# Editing an antibody Fv against a HigA antidote protein

The target is a bacterial addiction module antidote protein of the HigA family: MAKLLKNPHPGEILQEEFLEPLGLSQNALAQAIGVPANRINEIIRGRRGITADTDLRLARFFALSEGYWLRLQNVYDMMEARREVGKAIGKIKPFSASGSAADPPSAPAGRRLYA

The starting Fv, numbered sequentially along each chain (H: heavy, L: light, target residues unprefixed): VH: EVQLQQSGAELVKPGASVKLSCTASGFILAKYPLHWVKQRPEQGLEWIGRIYPVVSEIKYDPKFQGKATITADTSSNTAYLQLSSLTSEDTAVYYCARIIKSYYWGQGTTLTVSS VL: DIVLTQSQKFMSTSVGDRVSVTCKASQNIGNRLAWYQQKPGQSPKALIYSASNRQSGVPDRFTGSGSGTDFTLTISNVQSEDLAEYFCQQKSLTSVTFGGGTKLEIK

All structures and binding effects here come from computation rather than measurement.

## Design 1: H:Val55Ile

H:Val55 in CDR-H2 packs against Tyr68 and Arg71 on a target helix, and this edit lengthens it to isoleucine. Bottom line on H:Val55Ile: predicted binding is essentially unaffected. Isoleucine touches the same residues, so the extra carbon apparently fits without adding anything useful. The starting sequence remains the working design.

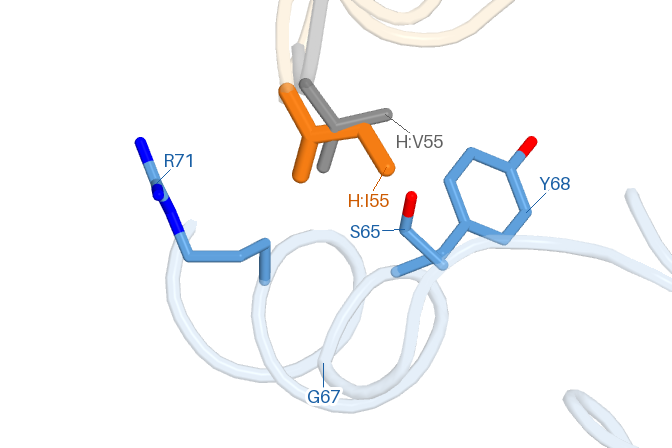
H:Val55Ile near target Tyr68 and Arg71, with the old side chain gray, the new one orange and the target's residues blue. Each close-up shows one of several predicted models, with close polar atoms joined by dashes; the text follows the consensus of the predictions, so the two can differ.

## Design 2: H:Phe27Ala, H:Pro33Lys

In CDR-H1, H:Phe27 grazes Leu5 and H:Pro33 rests against Glu17. On the matter of this pair, predicted binding suffers, and neither edit is kept.

H:Lys33 forms a salt bridge with Glu17, but the pose shifts. Despite new packing on Leu72, Val75 and Met79, contacts with Ile13, Phe18 and the Pro8 backbone are lost. The phenylalanine may have braced the loop, or lysine may fit awkwardly.

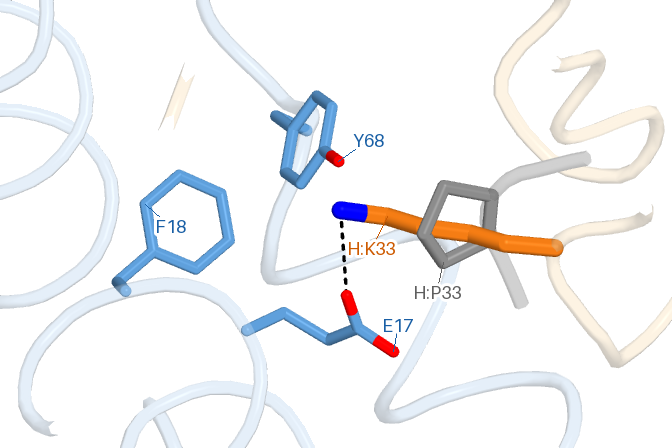
H:Pro33Lys with target Glu17, Phe18 and Tyr68.

## Design 3: L:Ser50Ile

L:Ser50 in CDR-L2 only brushes Glu20. From what the model says, isoleucine here likely has little effect on binding. It does pack against Glu20, Pro21 and Leu22, but the added contact brings no clear benefit, and serine stays.

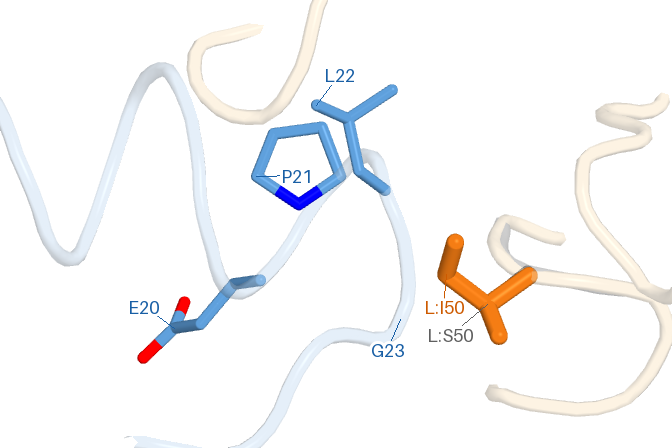
L:Ser50Ile near target Glu20, Pro21 and Leu22, with the old binder laid onto the new pose.

## Design 4: H:Val54Lys, H:Glu57Asp

In CDR-H2, H:Val54 lies against Tyr68 and Arg71, while H:Glu57 touches Leu64 and hydrogen-bonds to Ser65, including its backbone. Bottom line on these edits: much poorer predicted binding, so both are dropped.

The complex cannot be modelled with confidence. Lysine could put an unwelcome positive charge beside Arg71, and the shorter aspartate might not reach Ser65, but both are guesses.

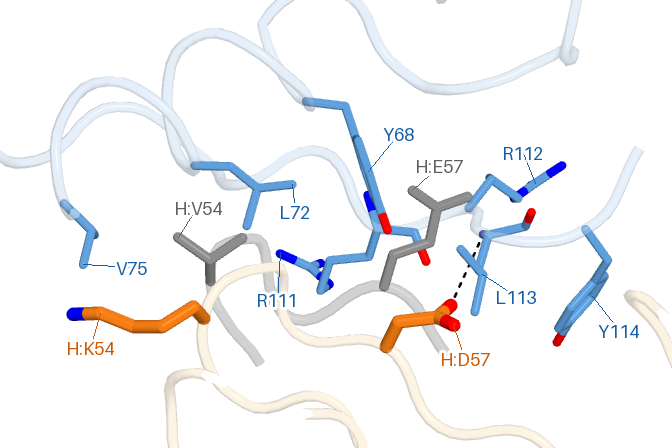
H:Val54Lys and H:Glu57Asp, shown with target Tyr68, Leu72 and Val75.

## Design 5: H:Gly26Pro

H:Gly26 in CDR-H1 makes only glancing contact with Leu5. On the matter of proline here, modelled binding suffers, and glycine stays. Proline grazes Leu5 just as lightly, so the contacts don't explain the loss. Its ring may forbid a backbone shape the loop needs.

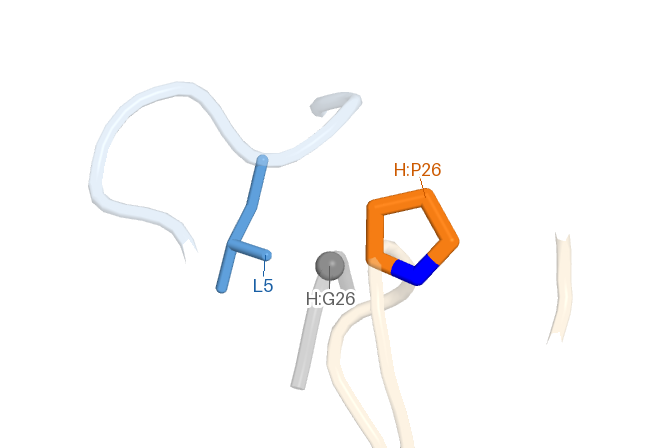
H:Gly26Pro beside target Leu5.

## Design 6: H:Gly26Arg, H:Pro33Asn

These CDR-H1 edits replace the glycine near Leu5 and the proline against Glu17. From what the model says, together they likely leave binding about where it is. Neither is carried forward.

H:Arg26 only skims Leu5, while H:Asn33 adds a hydrogen bond to Glu17. H:Tyr52 trades Phe18 for Ile13 and Leu72, and H:Lys31 loses its bond to the Pro8 backbone. Gains and losses plausibly cancel.

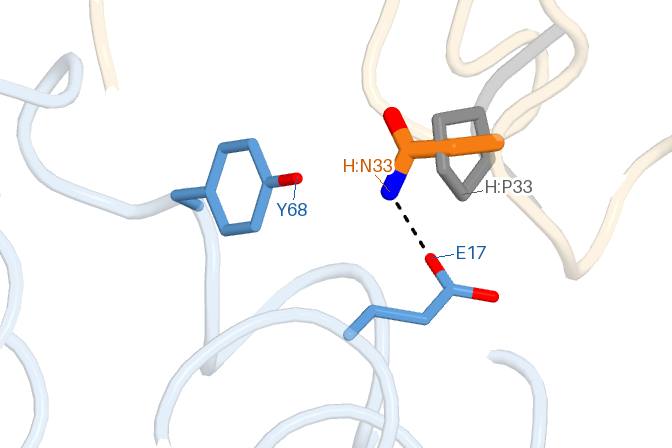
H:Pro33Asn with target Glu17 and Tyr68.

## Design 7: H:Gly26Arg

Here arginine replaces H:Gly26, at the fringe of Leu5, on its own. Bottom line on H:Gly26Arg: no real change in predicted binding, so it is not kept. The arginine sits near the like-charged Lys3 without evident cost. Since a large side chain is tolerated, proline's penalty probably comes from backbone restriction rather than bulk.

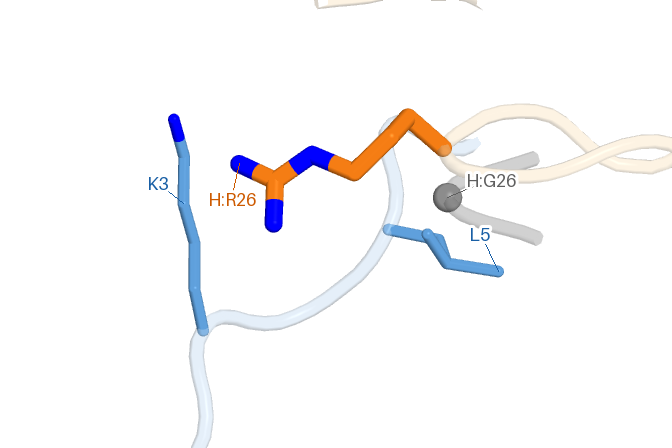
H:Gly26Arg near target Lys3 and Leu5.

## Design 8: H:Tyr52Leu, H:Glu57Ile, L:Ser95Pro

H:Tyr52 packs against Phe18, Leu64 and Tyr68, H:Glu57 bonds to Ser65, and L:Ser95 in CDR-L3 has no steady target contact. On the matter of this trio, predicted binding suffers badly, and all are discarded.

No reliable pose emerges. Isoleucine cannot make glutamate's side-chain hydrogen bonds, and proline could distort CDR-L3, but no single edit can be blamed.

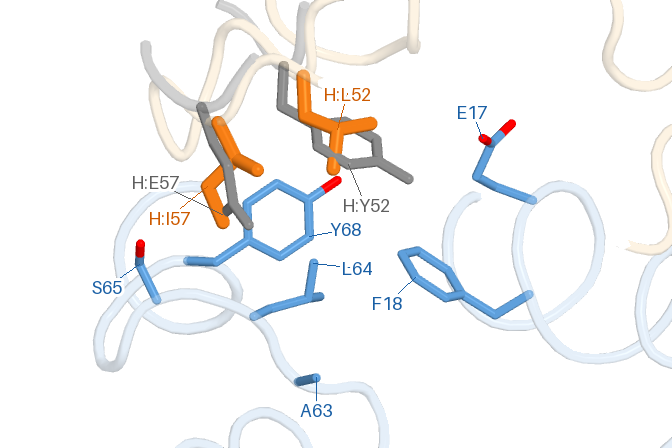
H:Tyr52Leu and H:Glu57Ile near target Phe18, Leu64, Ser65 and Tyr68, with the variant laid onto the earlier design's pose.

## Design 9: H:Gly26Asn, H:Tyr32Glu, H:Val55Pro

H:Gly26 grazes Leu5, H:Tyr32 in CDR-H1 covers Pro8 and Ile13, and H:Val55 meets Tyr68 and Arg71. From what the model says, these edits likely diminish binding sharply. None is kept.

The model finds no trustworthy placement. Glutamate would replace an aromatic ring with a negative charge close to an acidic target helix, and proline could bend CDR-H2. Either might be responsible.

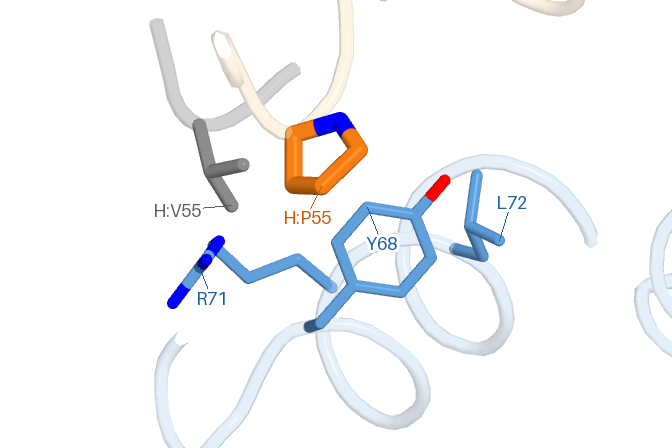
H:Val55Pro with target Tyr68, Arg71 and Leu72.

## Design 10: H:Lys101Ser, H:Tyr103Asn, L:Asn53Thr

H:Lys101 in CDR-H3 leans on Glu20, while its neighbor H:Tyr103 and L:Asn53 in CDR-L2 make no lasting target contact. Bottom line on this set: predicted binding is about the same, and the working design stands.

H:Ser101 hydrogen-bonds to Glu20 and the Glu16 backbone, and L:Lys91 gains a bond to the Glu17 backbone. The other edited positions stay out of contact. The new bonds may merely compensate for removing a positive charge from an acidic surface.

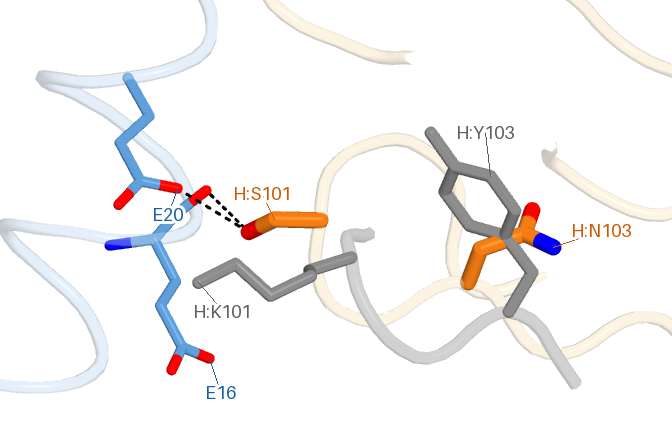
H:Lys101Ser and H:Tyr103Asn with target Glu16 and Glu20.

## Design 11: H:Ile28Gln, L:Tyr49Gly, L:Ser50Ala

H:Ile28 in CDR-H1 packs against Leu5 and Met79. The framework residue L:Tyr49 and the adjacent L:Ser50 both brush Glu20. On the matter of these edits, modelled binding is largely unaffected, and they are set aside.

Glutamine only skims Leu5 and Met79, and both light-chain positions lose touch with Glu20. The pose shifts and H:Arg50 gains a salt bridge with Glu17, which may offset the lost packing.

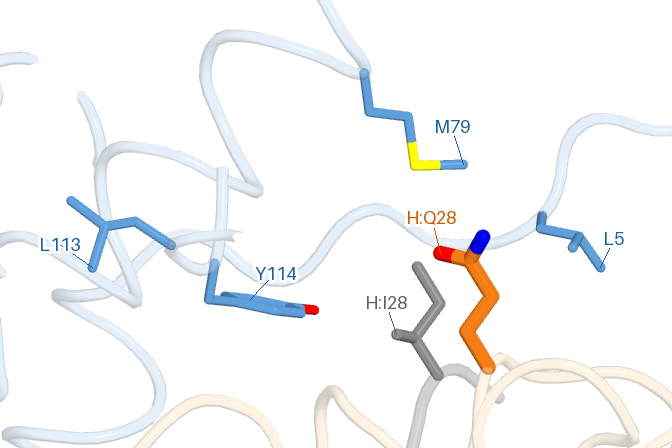
H:Ile28Gln near target Leu5 and Met79.

## Design 12: H:Pro33Ile, L:Arg32Asn

H:Pro33 sits against Glu17, and L:Arg32 in CDR-L1 lies on Leu22. From what the model says, this pair likely enhances binding, and it becomes the working design.

H:Ile33 keeps the Glu17 contact. L:Asn32 packs on Pro21 and hydrogen-bonds to its backbone, while H:Lys31 gives up its bond to Pro8. A short amide may suit the exposed Pro21 carbonyl, and isoleucine may fill its site better, but the credit cannot be divided.

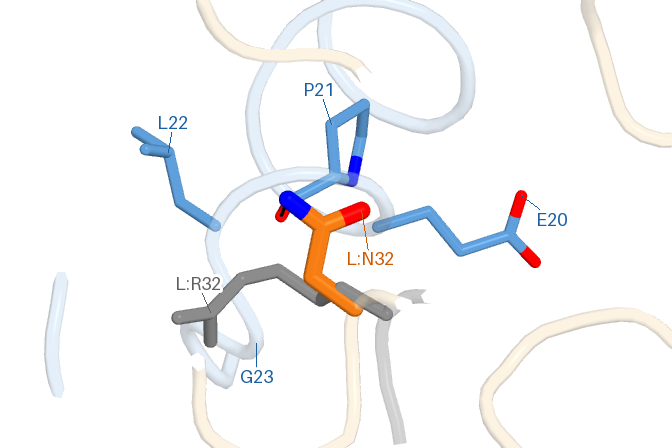
L:Arg32Asn with target Glu20, Pro21 and Leu22.

## Design 13: H:Phe27Ile, H:Ile28Thr, L:Asn32Ser

H:Phe27 grazes Leu5, H:Ile28 packs on Leu5 and Met79, and L:Asn32 holds the Pro21 backbone. Bottom line on this combination: far poorer predicted binding, so it is dropped.

Serine preserves the Pro21 contacts, while threonine loses Met79 and barely reaches Leu5. Yet weakened packing at H:28 is tolerated in design 11, so contacts alone hardly explain the drop. Both designs that replace H:Phe27 fare poorly, suggesting, without proof, that its ring supports CDR-H1.

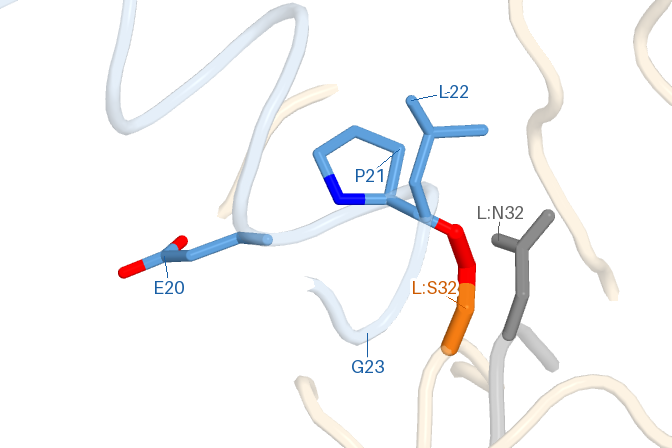
L:Asn32Ser with target Glu20, Pro21 and Leu22.

## Design 14: H:Tyr52Val, H:Glu57Ser, L:Leu93Ser

In the current working design, H:Tyr52 packs on Ile13, Tyr68 and Leu72, and H:Glu57 only brushes Tyr68. L:Leu93 in CDR-L3 touches Phe18 and Leu22. On the matter of these edits, predicted binding improves, and all are carried forward.

L:Ser93 packs against Phe18 and Phe62 and hydrogen-bonds to the Phe62 backbone. H:Val52 and H:Ser57 only graze Tyr68, and H:Lys101 loses a salt bridge with Glu20. Smaller side chains may let the Fv settle better, with the new hydrogen bond helping, though no edit is tested alone.

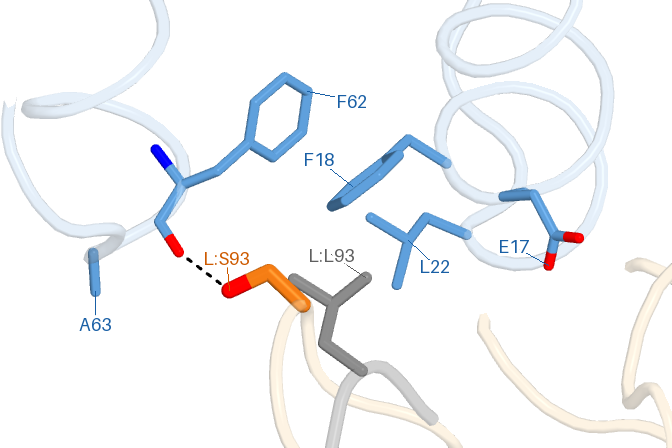
L:Leu93Ser with target Phe18, Leu22 and Phe62.

## Design 15: H:Lys31Arg

H:Lys31 in CDR-H1 hydrogen-bonds to Asn7 and packs on Pro8. From what the model says, arginine likely enhances binding, and it joins the working design.

H:Arg31 keeps both contacts and also reaches Val75, while H:Tyr32 gains packing on Glu17. The longer side chain with its flat tip probably spans the gap between the target's N-terminal loop and the Val75 helix better.

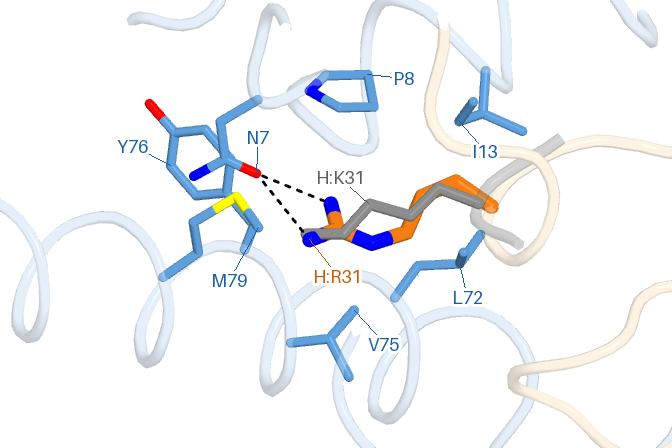
H:Lys31Arg among target Asn7, Pro8 and Val75.

## Design 16: H:Ser57Tyr, L:Asn31Asp

H:Ser57 lightly touches Tyr68, and L:Asn31 in CDR-L1 has no stable contact. Bottom line on the pair: poorer predicted binding, and neither is adopted.

Tyrosine packs on Leu64 and Tyr68 and bonds to the Ala63 backbone, and H:Arg31 gains a bond to the Pro8 backbone. These gains don't account for the outcome. The ring may be strained, or the aspartate, though out of contact, may be repelled by the target's glutamates.

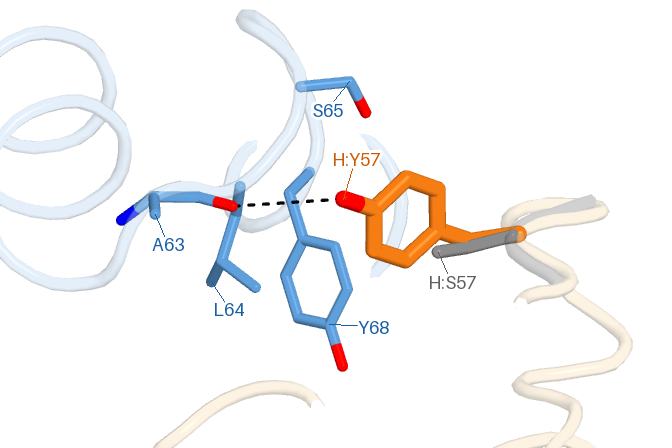
H:Ser57Tyr with target Ala63, Leu64 and Tyr68.

## Design 17: H:Ile28Leu, H:Arg31Pro

H:Ile28 rests on Leu5 and Met79, while H:Arg31 engages Asn7, Pro8 and Val75. On the matter of these edits, predicted binding suffers heavily, and both are rejected.

Leucine retains only Met79 and proline only Pro8. The pose shifts, and H:Tyr32 loses Glu12, Ile13 and Glu17. Proline is the likelier cause, since it cannot donate the hydrogen bond to Asn7 and may reshape the loop.

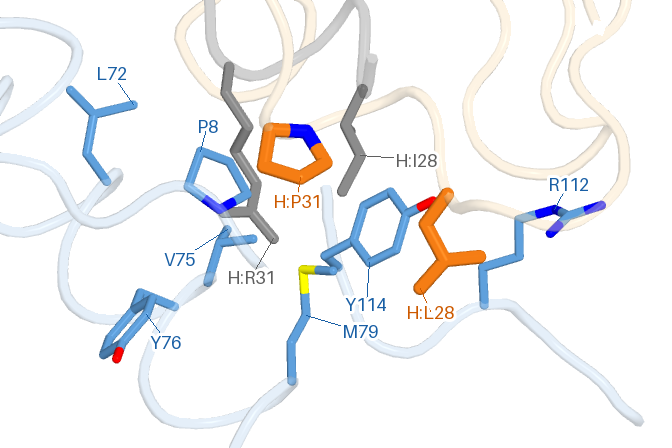
H:Arg31Pro and H:Ile28Leu near target Pro8, Val75 and Met79.

## What this target wants from a binder

Design 15 is the best overall, with a confidently modelled interface and far better predicted binding than the start. It carries H:Lys31Arg, H:Pro33Ile, H:Tyr52Val, H:Glu57Ser, L:Arg32Asn and L:Leu93Ser.

Its sequence: VH: EVQLQQSGAELVKPGASVKLSCTASGFILARYILHWVKQRPEQGLEWIGRIVPVVSSIKYDPKFQGKATITADTSSNTAYLQLSSLTSEDTAVYYCARIIKSYYWGQGTTLTVSS VL: DIVLTQSQKFMSTSVGDRVSVTCKASQNIGNNLAWYQQKPGQSPKALIYSASNRQSGVPDRFTGSGSGTDFTLTISNVQSEDLAEYFCQQKSSTSVTFGGGTKLEIK

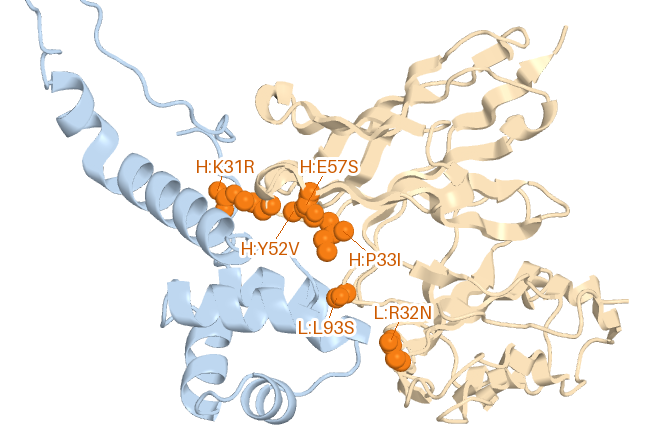
The whole final complex, with the target pale blue, the binder pale orange and side chains that differ from the start as orange spheres.

The predictions favor an interface built around CDR-H1. Arginine at H:31, the only individually isolated improvement, links Asn7, Pro8 and Val75. Tyrosine at H:32 covers Pro8, Ile13 and Glu17 and bonds to Glu12. Isoleucines at H:28 and H:33 meet Leu5/Met79 and Glu17/Phe18, respectively.

The target's acidic helix is matched by positive charges: H:Arg98 pairs with Glu16 and Glu17, and L:Lys91 with Glu17, while H:Ile100 packs on Glu17 and Pro21. The helix running from Tyr68 to Val75 takes compact hydrophobic residues, here valines at H:52, H:54 and H:55.

Small polar residues appear in the favored combinations at H:57, L:32 and L:93. L:Ser93 bonds to the Phe62 backbone, though the L:Asn32 bond to Pro21 is not among the final model's main contacts.

The predictions argue against proline at H:26 and, less directly because other edits accompany them, against proline at H:31 or H:55, replacing H:Phe27, and placing charges at H:32 or H:54. They also give little reason to chase contacts for their own sake, since extra packing or a new salt bridge can leave predicted binding level or even come with a decline.